The site on this DUF4177 domain-containing protein posed a mixed chemical problem: its strands exposed valines and methionine right beside arginines, with a strongly acidic loop nearby. Covering such a surface means burying hydrophobic side chains while leaving their charged neighbours access to water or a partner.

Target sequence: MSERIRWEYARVVVSGMEQPIVANFSHQPEDDREYGTNDLAEALRDLGDAGWEMVSDTRVENWVGTQLVFREMLYFKRPRQDDG

Starting antibody Fv: VH: DVQLQESGPSLVKPSQTLSLTCSVTGDLVDFSKWSWIRKFPGNRLEYMGYVDFDGNAGYNPSLKSRISITRDTSKNQYYLDLNSVTTEDTATYYCANGFGVYWGQGTLVTVSA VL: DIVLTQSPATLSVTPGNSVSLSCRASQSISKFLHWYQQKSHESPRLLIKYASTRASGIPSRFRGRGRGTRFRLSINSVETEDFGMYFCQQHLKKNKTFGGGTKLEIK

Here is the predicted structure of the unmutated complex.
Amino acid sequence: MSERIRWEYARVVVSGMEQPIVANFSHQPEDDREYGTNDLAEALRDLGDAGWEMVSDTRVENWVGTQLVFREMLYFKRPRQDDG
Amino acid sequence: DVQLQESGPSLVKPSQTLSLTCSVTGDLVDFSKWSWIRKFPGNRLEYMGYVDFDGNAGYNPSLKSRISITRDTSKNQYYLDLNSVTTEDTATYYCANGFGVYWGQGTLVTVSA
Amino acid sequence: DIVLTQSPATLSVTPGNSVSLSCRASQSISKFLHWYQQKSHESPRLLIKYASTRASGIPSRFRGRGRGTRFRLSINSVETEDFGMYFCQQHLKKNKTFGGGTKLEIK
Repeated sequence: MSERIRWEYARVVVSGMEQPIVANFSHQPEDDREYGTNDLAEALRDLGDAGWEMVSDTRVENWVGTQLVFREMLYFKRPRQDDG
Repeated sequence: DVQLQESGPSLVKPSQTLSLTCSVTGDLVDFSKWSWIRKFPGNRLEYMGYVDFDGNAGYNPSLKSRISITRDTSKNQYYLDLNSVTTEDTATYYCANGFGVYWGQGTLVTVSA
Repeated sequence: DIVLTQSPATLSVTPGNSVSLSCRASQSISKFLHWYQQKSHESPRLLIKYASTRASGIPSRFRGRGRGTRFRLSINSVETEDFGMYFCQQHLKKNKTFGGGTKLEIK
């Protein structure tokens, strides 16, 4: 019987100046974490070092007065490591 | 540019529900993660919980049986409800963004008969 | 839950001298520790994020270091505006617990 690949997913949410960058994990939600607003490169480095591959990028924008606010979601996957 | 302001009663009787509102300007409440924190007499801080981008909440386990954090995106507000309060719930209550950069000014709530 | 233990509880210092504050975690939190200052009648102010990165507008006399379970906040040449409470907070887990605080007071 051949082994099938099972996936786990992560999401990085970016939501503007002085807002946290948030990482959520599908199979270890207790490991969710936050980064500073300007720390996207660090978040991507941590995910890359842990074997995560980006698979999608979506963005929602809206205006508060003259200021643009946004929420951008980066989705990642990797093979599950504890199942064959 | 982001501002948070707590509002609600300053006095609550034991066994009642403490209800607070955080009003947010300069950001949209569904575009970030938002928290409630309280400071007890004696300068101890306690993280109470959060509401996230999707409207899901997470709570300090010590409060889980009696706390609720919700939001209303049409009013750009989020809320704290703490049930069955005792005098030990007397504290200054703060709303804050999830990273802890923006804080409200705090509101003192006294629980007294 | 992750317990953060701060020491000392109170630290008395003459302005111009340097101090170091300790925060110890009950389990490894990697670099996910923040430091806050809270003066009387003010809201907390973020000083240091991720153990060692100063928040925007924080003077260079504030320095954080540590990783794992042991963290320190140093204040070189303490100024009169630095007196107040200092708290550490972990950001590894969803229940973002605080330490018990260190009071920095004038000697």

Residues are numbered sequentially along each chain, not by an antibody scheme. All structures and binding effects here were computed and would need experimental confirmation. Each edit was made on the working design, meaning the best one so far.

## Design 1: heavy D54F

The heavy D54F variant was predicted to bind far more weakly than the starting design. Asp54, in CDR-H2, had formed a salt bridge with target Arg11. With phenylalanine, the antibody could not be placed reliably. Replacing the arginine's charge partner with a bulky ring was the likely problem, and Asp54 stayed.

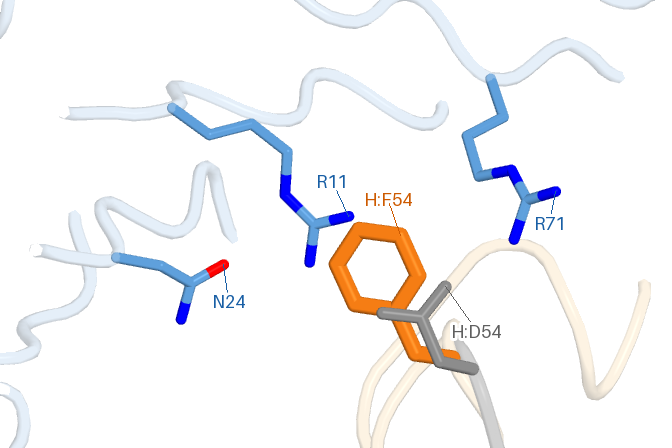
Heavy D54F laid onto the earlier pose, with the old side chain gray, the new one orange, and target Arg11, Asn24 and Arg71 blue. Throughout, dashed lines are the polar contacts of just the one model drawn; the discussion ignores those that don't recur across predictions.

## Design 2: light K93N

In the modelled complex, light K93N was an affinity-neutral edit. Neither lysine nor asparagine at this CDR-L3 position held a steady contact with the target, so removing the charge apparently cost nothing. The edit was not kept.

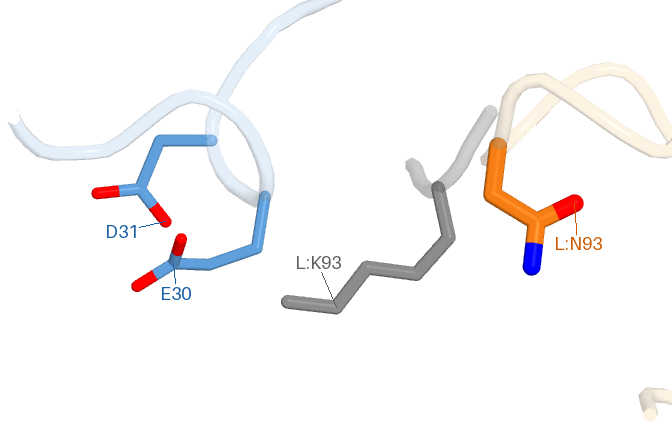
Light K93N with target Glu30 and Asp31.

## Design 3: light K31R

With light K31R, the predicted interaction kept the strength of the working design. Lys31 in CDR-L1 had paired with target Glu42, whereas arginine paired with target Asp39. Swapping one salt bridge for another looked like an even trade, and lysine was retained.

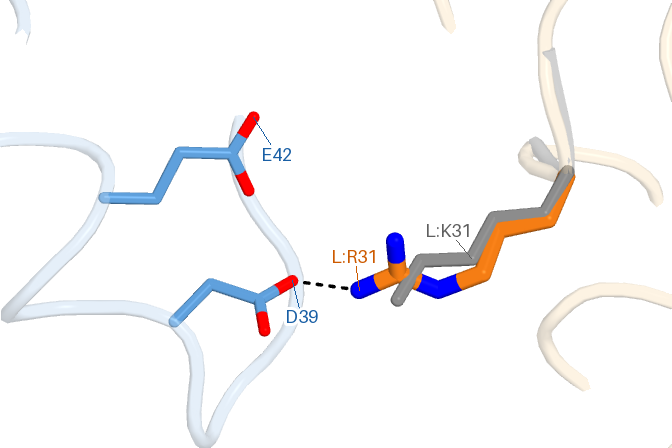
Light K31R with target Asp39 and Glu42, the old binder laid onto the new pose.

## Design 4: light K93R

Computed binding strength for light K93R seemed level with the working design. Arginine preserved the positive charge and offered more hydrogen-bond donors, but like lysine it found no lasting partner on the target. Lys93 stayed.

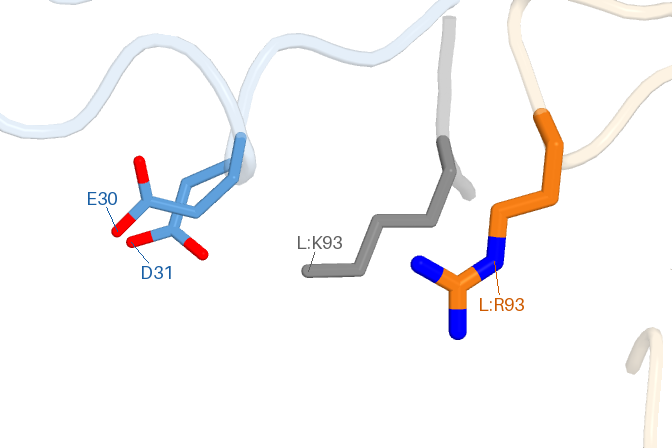
Light K93R with target Glu30 and Asp31.

## Design 5: heavy Y102N

After heavy Y102N, binding was expected to stay about level. Tyr102 in CDR-H3 had rested against target Glu18, a contact the smaller asparagine gave up. Heavy Asn97 also lost its hydrogen bond to the Glu18 backbone, while light His91 gained one to target Glu34. These shifts may have offset each other, and the edit was dropped.

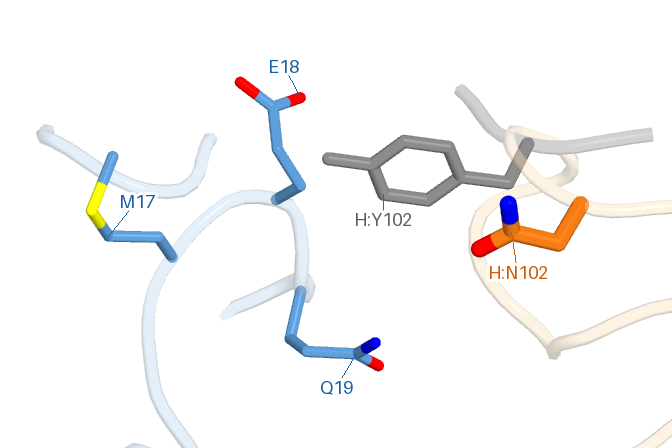
Heavy Y102N with target Met17, Glu18 and Gln19.

## Design 6: light S30E

Light S30E, in CDR-L1, strengthened predicted binding. Serine had made no steady contact, but the longer, negatively charged glutamate formed a salt bridge with target Arg33. It also came close to the like charge of target Glu42, though the new pairing presumably outweighed that repulsion. This became the working design.

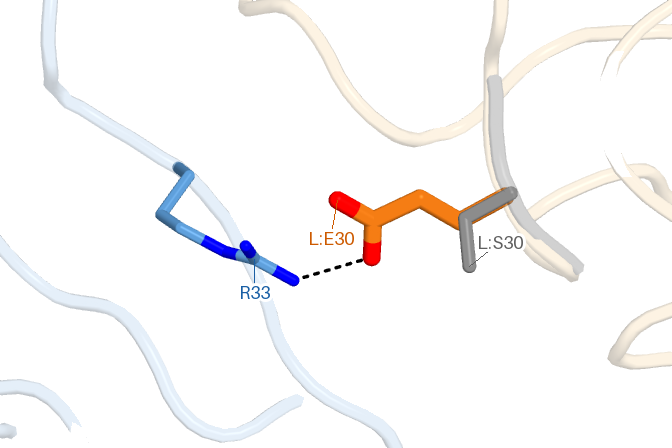
Light S30E with target Arg33, the old binder laid onto the new pose.

## Design 7: heavy D54N

The heavy D54N variant was predicted to bind more weakly than the new working design. The salt bridge to target Arg11 disappeared, and asparagine only grazed target Arg11 and Arg71. Heavy Tyr102 gained contact with target Glu18, without making up the loss. Because asparagine is nearly the same size as aspartate, this result pointed to the charge as the useful feature. Asp54 was kept.

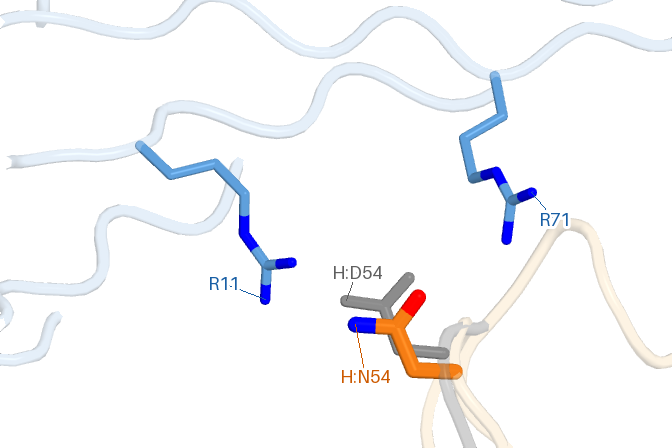
Heavy D54N with target Arg11 and Arg71.

## Design 8: light K49I

Light K49I, a framework edit, was computed to be neutral for affinity. Lysine had only brushed target Glu18, so there was probably little to lose when isoleucine made no steady contact. Heavy Phe31 picked up packing against target Asn62 with no evident benefit, and the working design stood.

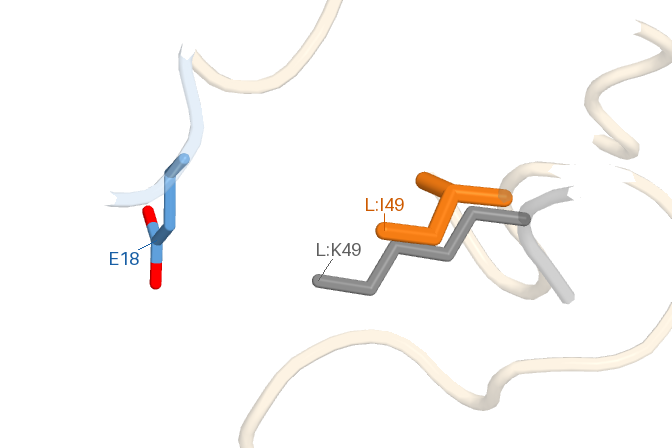
Light K49I with target Glu18.

## Design 9: heavy G26I

With heavy G26I, the modelled interaction lost strength. Gly26 in CDR-H1 had lain at the edge of contact with target Met17 and Val64. Isoleucine found no partner, and the antibody shifted: heavy Leu28 came away from target Asn62, Val64 and Val69, while heavy Val2 met target Glu18 and heavy Phe99 met target Tyr35 and Gly36. Glycine may have allowed a loop shape that a branched residue could not adopt, and it was retained.

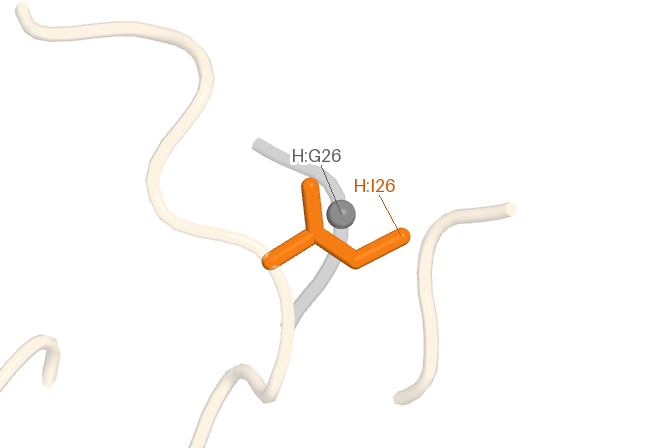
Heavy G26I, the old binder laid onto the new pose, with no target residue close enough to draw.

## Design 10: heavy F31L

Predicted binding strength for heavy F31L was lower than for the working design. Phe31 in CDR-H1 had spread across target Val60, Glu61, Val69, Phe70 and Arg71. The leucine variant gave no trustworthy pose to inspect, but a smaller, nonplanar side chain plausibly covered this strand surface less well. Phe31 stayed.

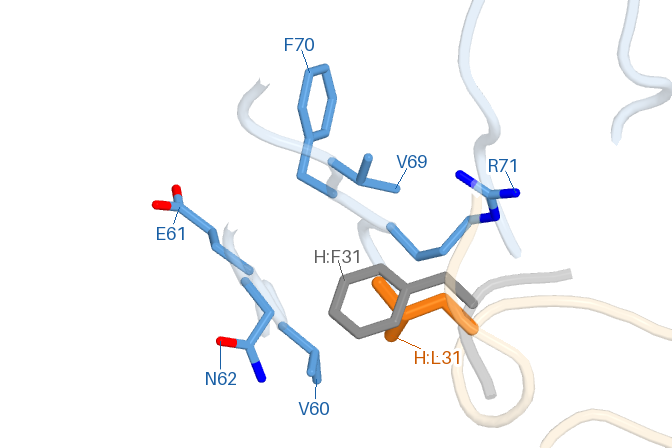
Heavy F31L with target Val60, Glu61, Asn62, Val69, Phe70 and Arg71.

## Design 11: heavy F53L

After heavy F53L, binding was expected to hold roughly steady. Phe53 in CDR-H2 had packed against target Val13 and Arg71, and leucine reached both, although a backbone hydrogen bond to Arg71 dropped out. Hydrophobic bulk seemed sufficient to preserve that packing. The edit was not carried forward.

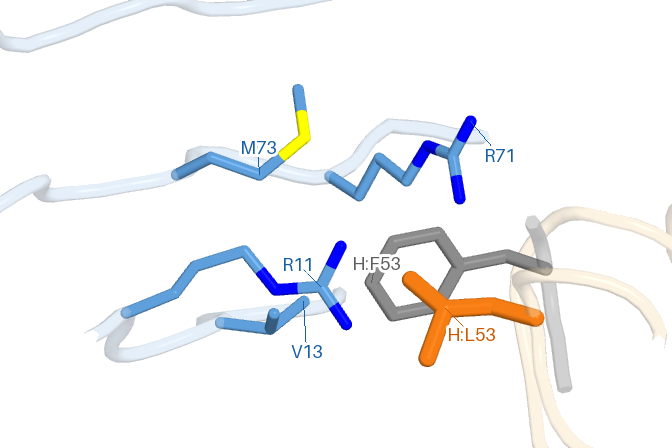
Heavy F53L with target Arg11, Val13, Arg71 and Met73.

## Design 12: heavy F53Y

Heavy F53Y strengthened computed binding. Tyrosine kept the packing against target Val13 and Arg71 and extended it to target Met73, though the backbone hydrogen bond was again absent. Heavy Lys33 also settled against target Val22, while light Lys94 lost packing with target Asp32. The longer side chain probably covered the patch more fully, with a hydroxyl suited to its polar surroundings. The edit joined light S30E in the working design.

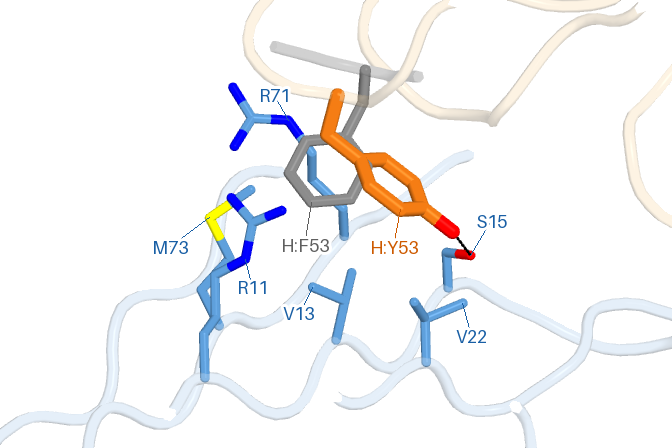
Heavy F53Y with target Val13, Val22, Arg71 and Met73 among the residues drawn.

## Design 13: heavy F31L with Tyr53

On this updated background, heavy F31L was predicted to bind more weakly than the working design. Leucine retained target Val60, Val69 and Arg71 but missed Glu61, Asn62 and Phe70, which the ring had reached, supporting the idea that coverage mattered.

Elsewhere, heavy Lys33, Asp52 and Tyr53 lost contacts with target Val22, Arg11 and Met73, respectively. A new salt bridge from heavy Asp54 to target Arg71 and extra CDR-H3 packing apparently did not compensate. Phe31 was kept.

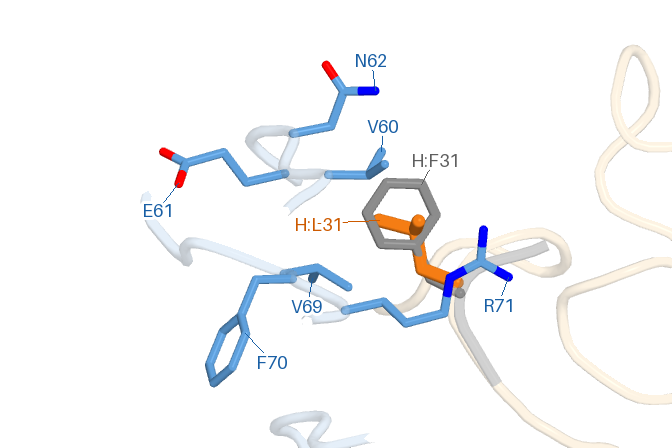
Heavy F31L with target Val60, Glu61, Asn62, Val69, Phe70 and Arg71.

## Design 14: heavy Y53K

Heavy Y53K was modelled as a strongly affinity-reducing edit. Tyrosine had covered target Val13, Arg71 and Met73, whereas lysine yielded no dependable pose. Losing the ring alone was an unlikely explanation, since leucine had been tolerated. More probably, a positive charge suited neither the hydrophobic patch nor the target arginines beside it. Tyr53 stayed.

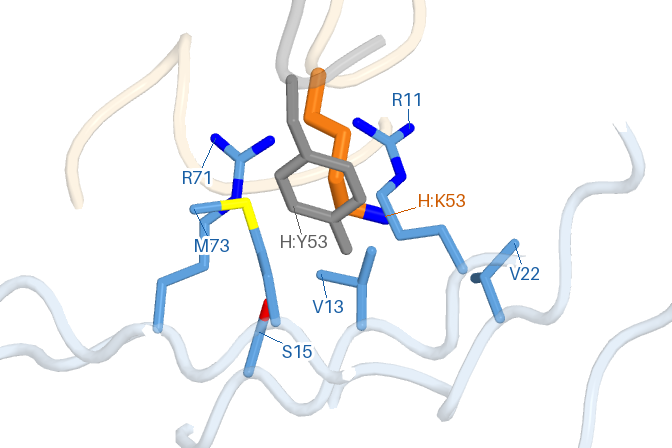
Heavy Y53K with target residues including Arg11, Val13, Arg71 and Met73.

## Design 15: heavy K33R

With heavy K33R, the predicted interaction gained strength over the working design. Lys33 in CDR-H1 had touched target Val22 and paired with target Glu34. Arginine instead bridged to target Asp32, despite approaching the positive charge of target Arg11.

Heavy Asp27 gained a hydrogen bond to target Gln19, heavy Phe99 reached target Val22, and light Phe32 moved from target Tyr35 to target Arg33. Light Glu30 escaped its close approach to target Glu42, while light Lys31 lost a salt bridge with target Asp39. The benefit may therefore have come from this wider adjustment as well as from arginine's longer reach. The edit was kept.

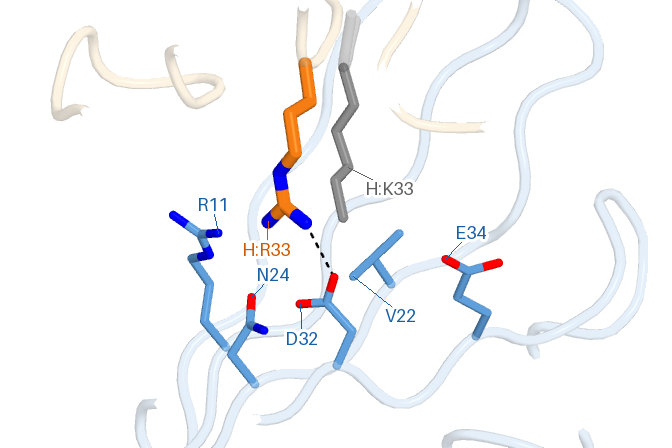
Heavy K33R with target Arg11, Val22, Asn24, Asp32 and Glu34.

## What the predictions favored

The best design combined light S30E, heavy F53Y and heavy K33R. Its predicted binding was far better than the starting design's, although confidence in the modelled interface was only moderate.

Final sequence: VH: DVQLQESGPSLVKPSQTLSLTCSVTGDLVDFSRWSWIRKFPGNRLEYMGYVDYDGNAGYNPSLKSRISITRDTSKNQYYLDLNSVTTEDTATYYCANGFGVYWGQGTLVTVSA VL: DIVLTQSPATLSVTPGNSVSLSCRASQSIEKFLHWYQQKSHESPRLLIKYASTRASGIPSRFRGRGRGTRFRLSINSVETEDFGMYFCQQHLKKNKTFGGGTKLEIK

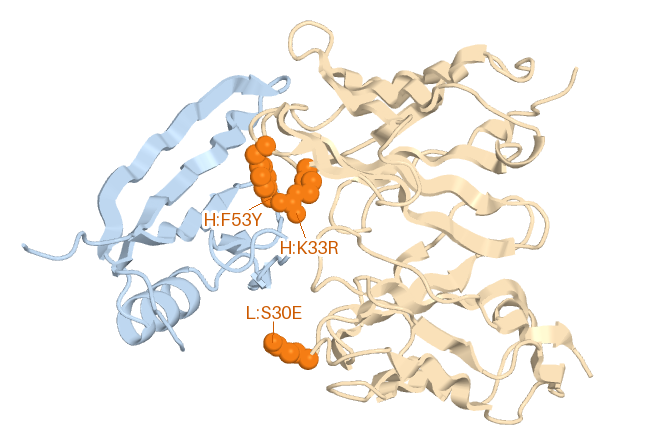
The whole final complex, with the target pale blue, the binder pale orange and side chains that differ from the start as orange spheres.

On the target's strands, the predictions favored broad hydrophobic side chains: heavy Phe31 over target Val60, Val69 and Phe70, heavy Leu28 alongside it, and heavy Tyr53 across target Val13, Arg71 and Met73. Around that core they favored complementary charges, with heavy Asp54 and Asp52 facing target Arg11, light Glu30 facing target Arg33, and heavy Arg33 facing target Asp32. Light Lys96 also paired with target Asp32 and Glu34, though it was never varied, and neither were heavy Leu28 and Asp52.

The edits tried at light positions 31, 49 and 93 and heavy position 102 made little predicted difference. The changes to avoid, by these predictions, all lay in the heavy chain: removing the negative charge at 54, placing lysine at 53, trimming Phe31 to leucine, and replacing Gly26 with a bulky residue such as isoleucine.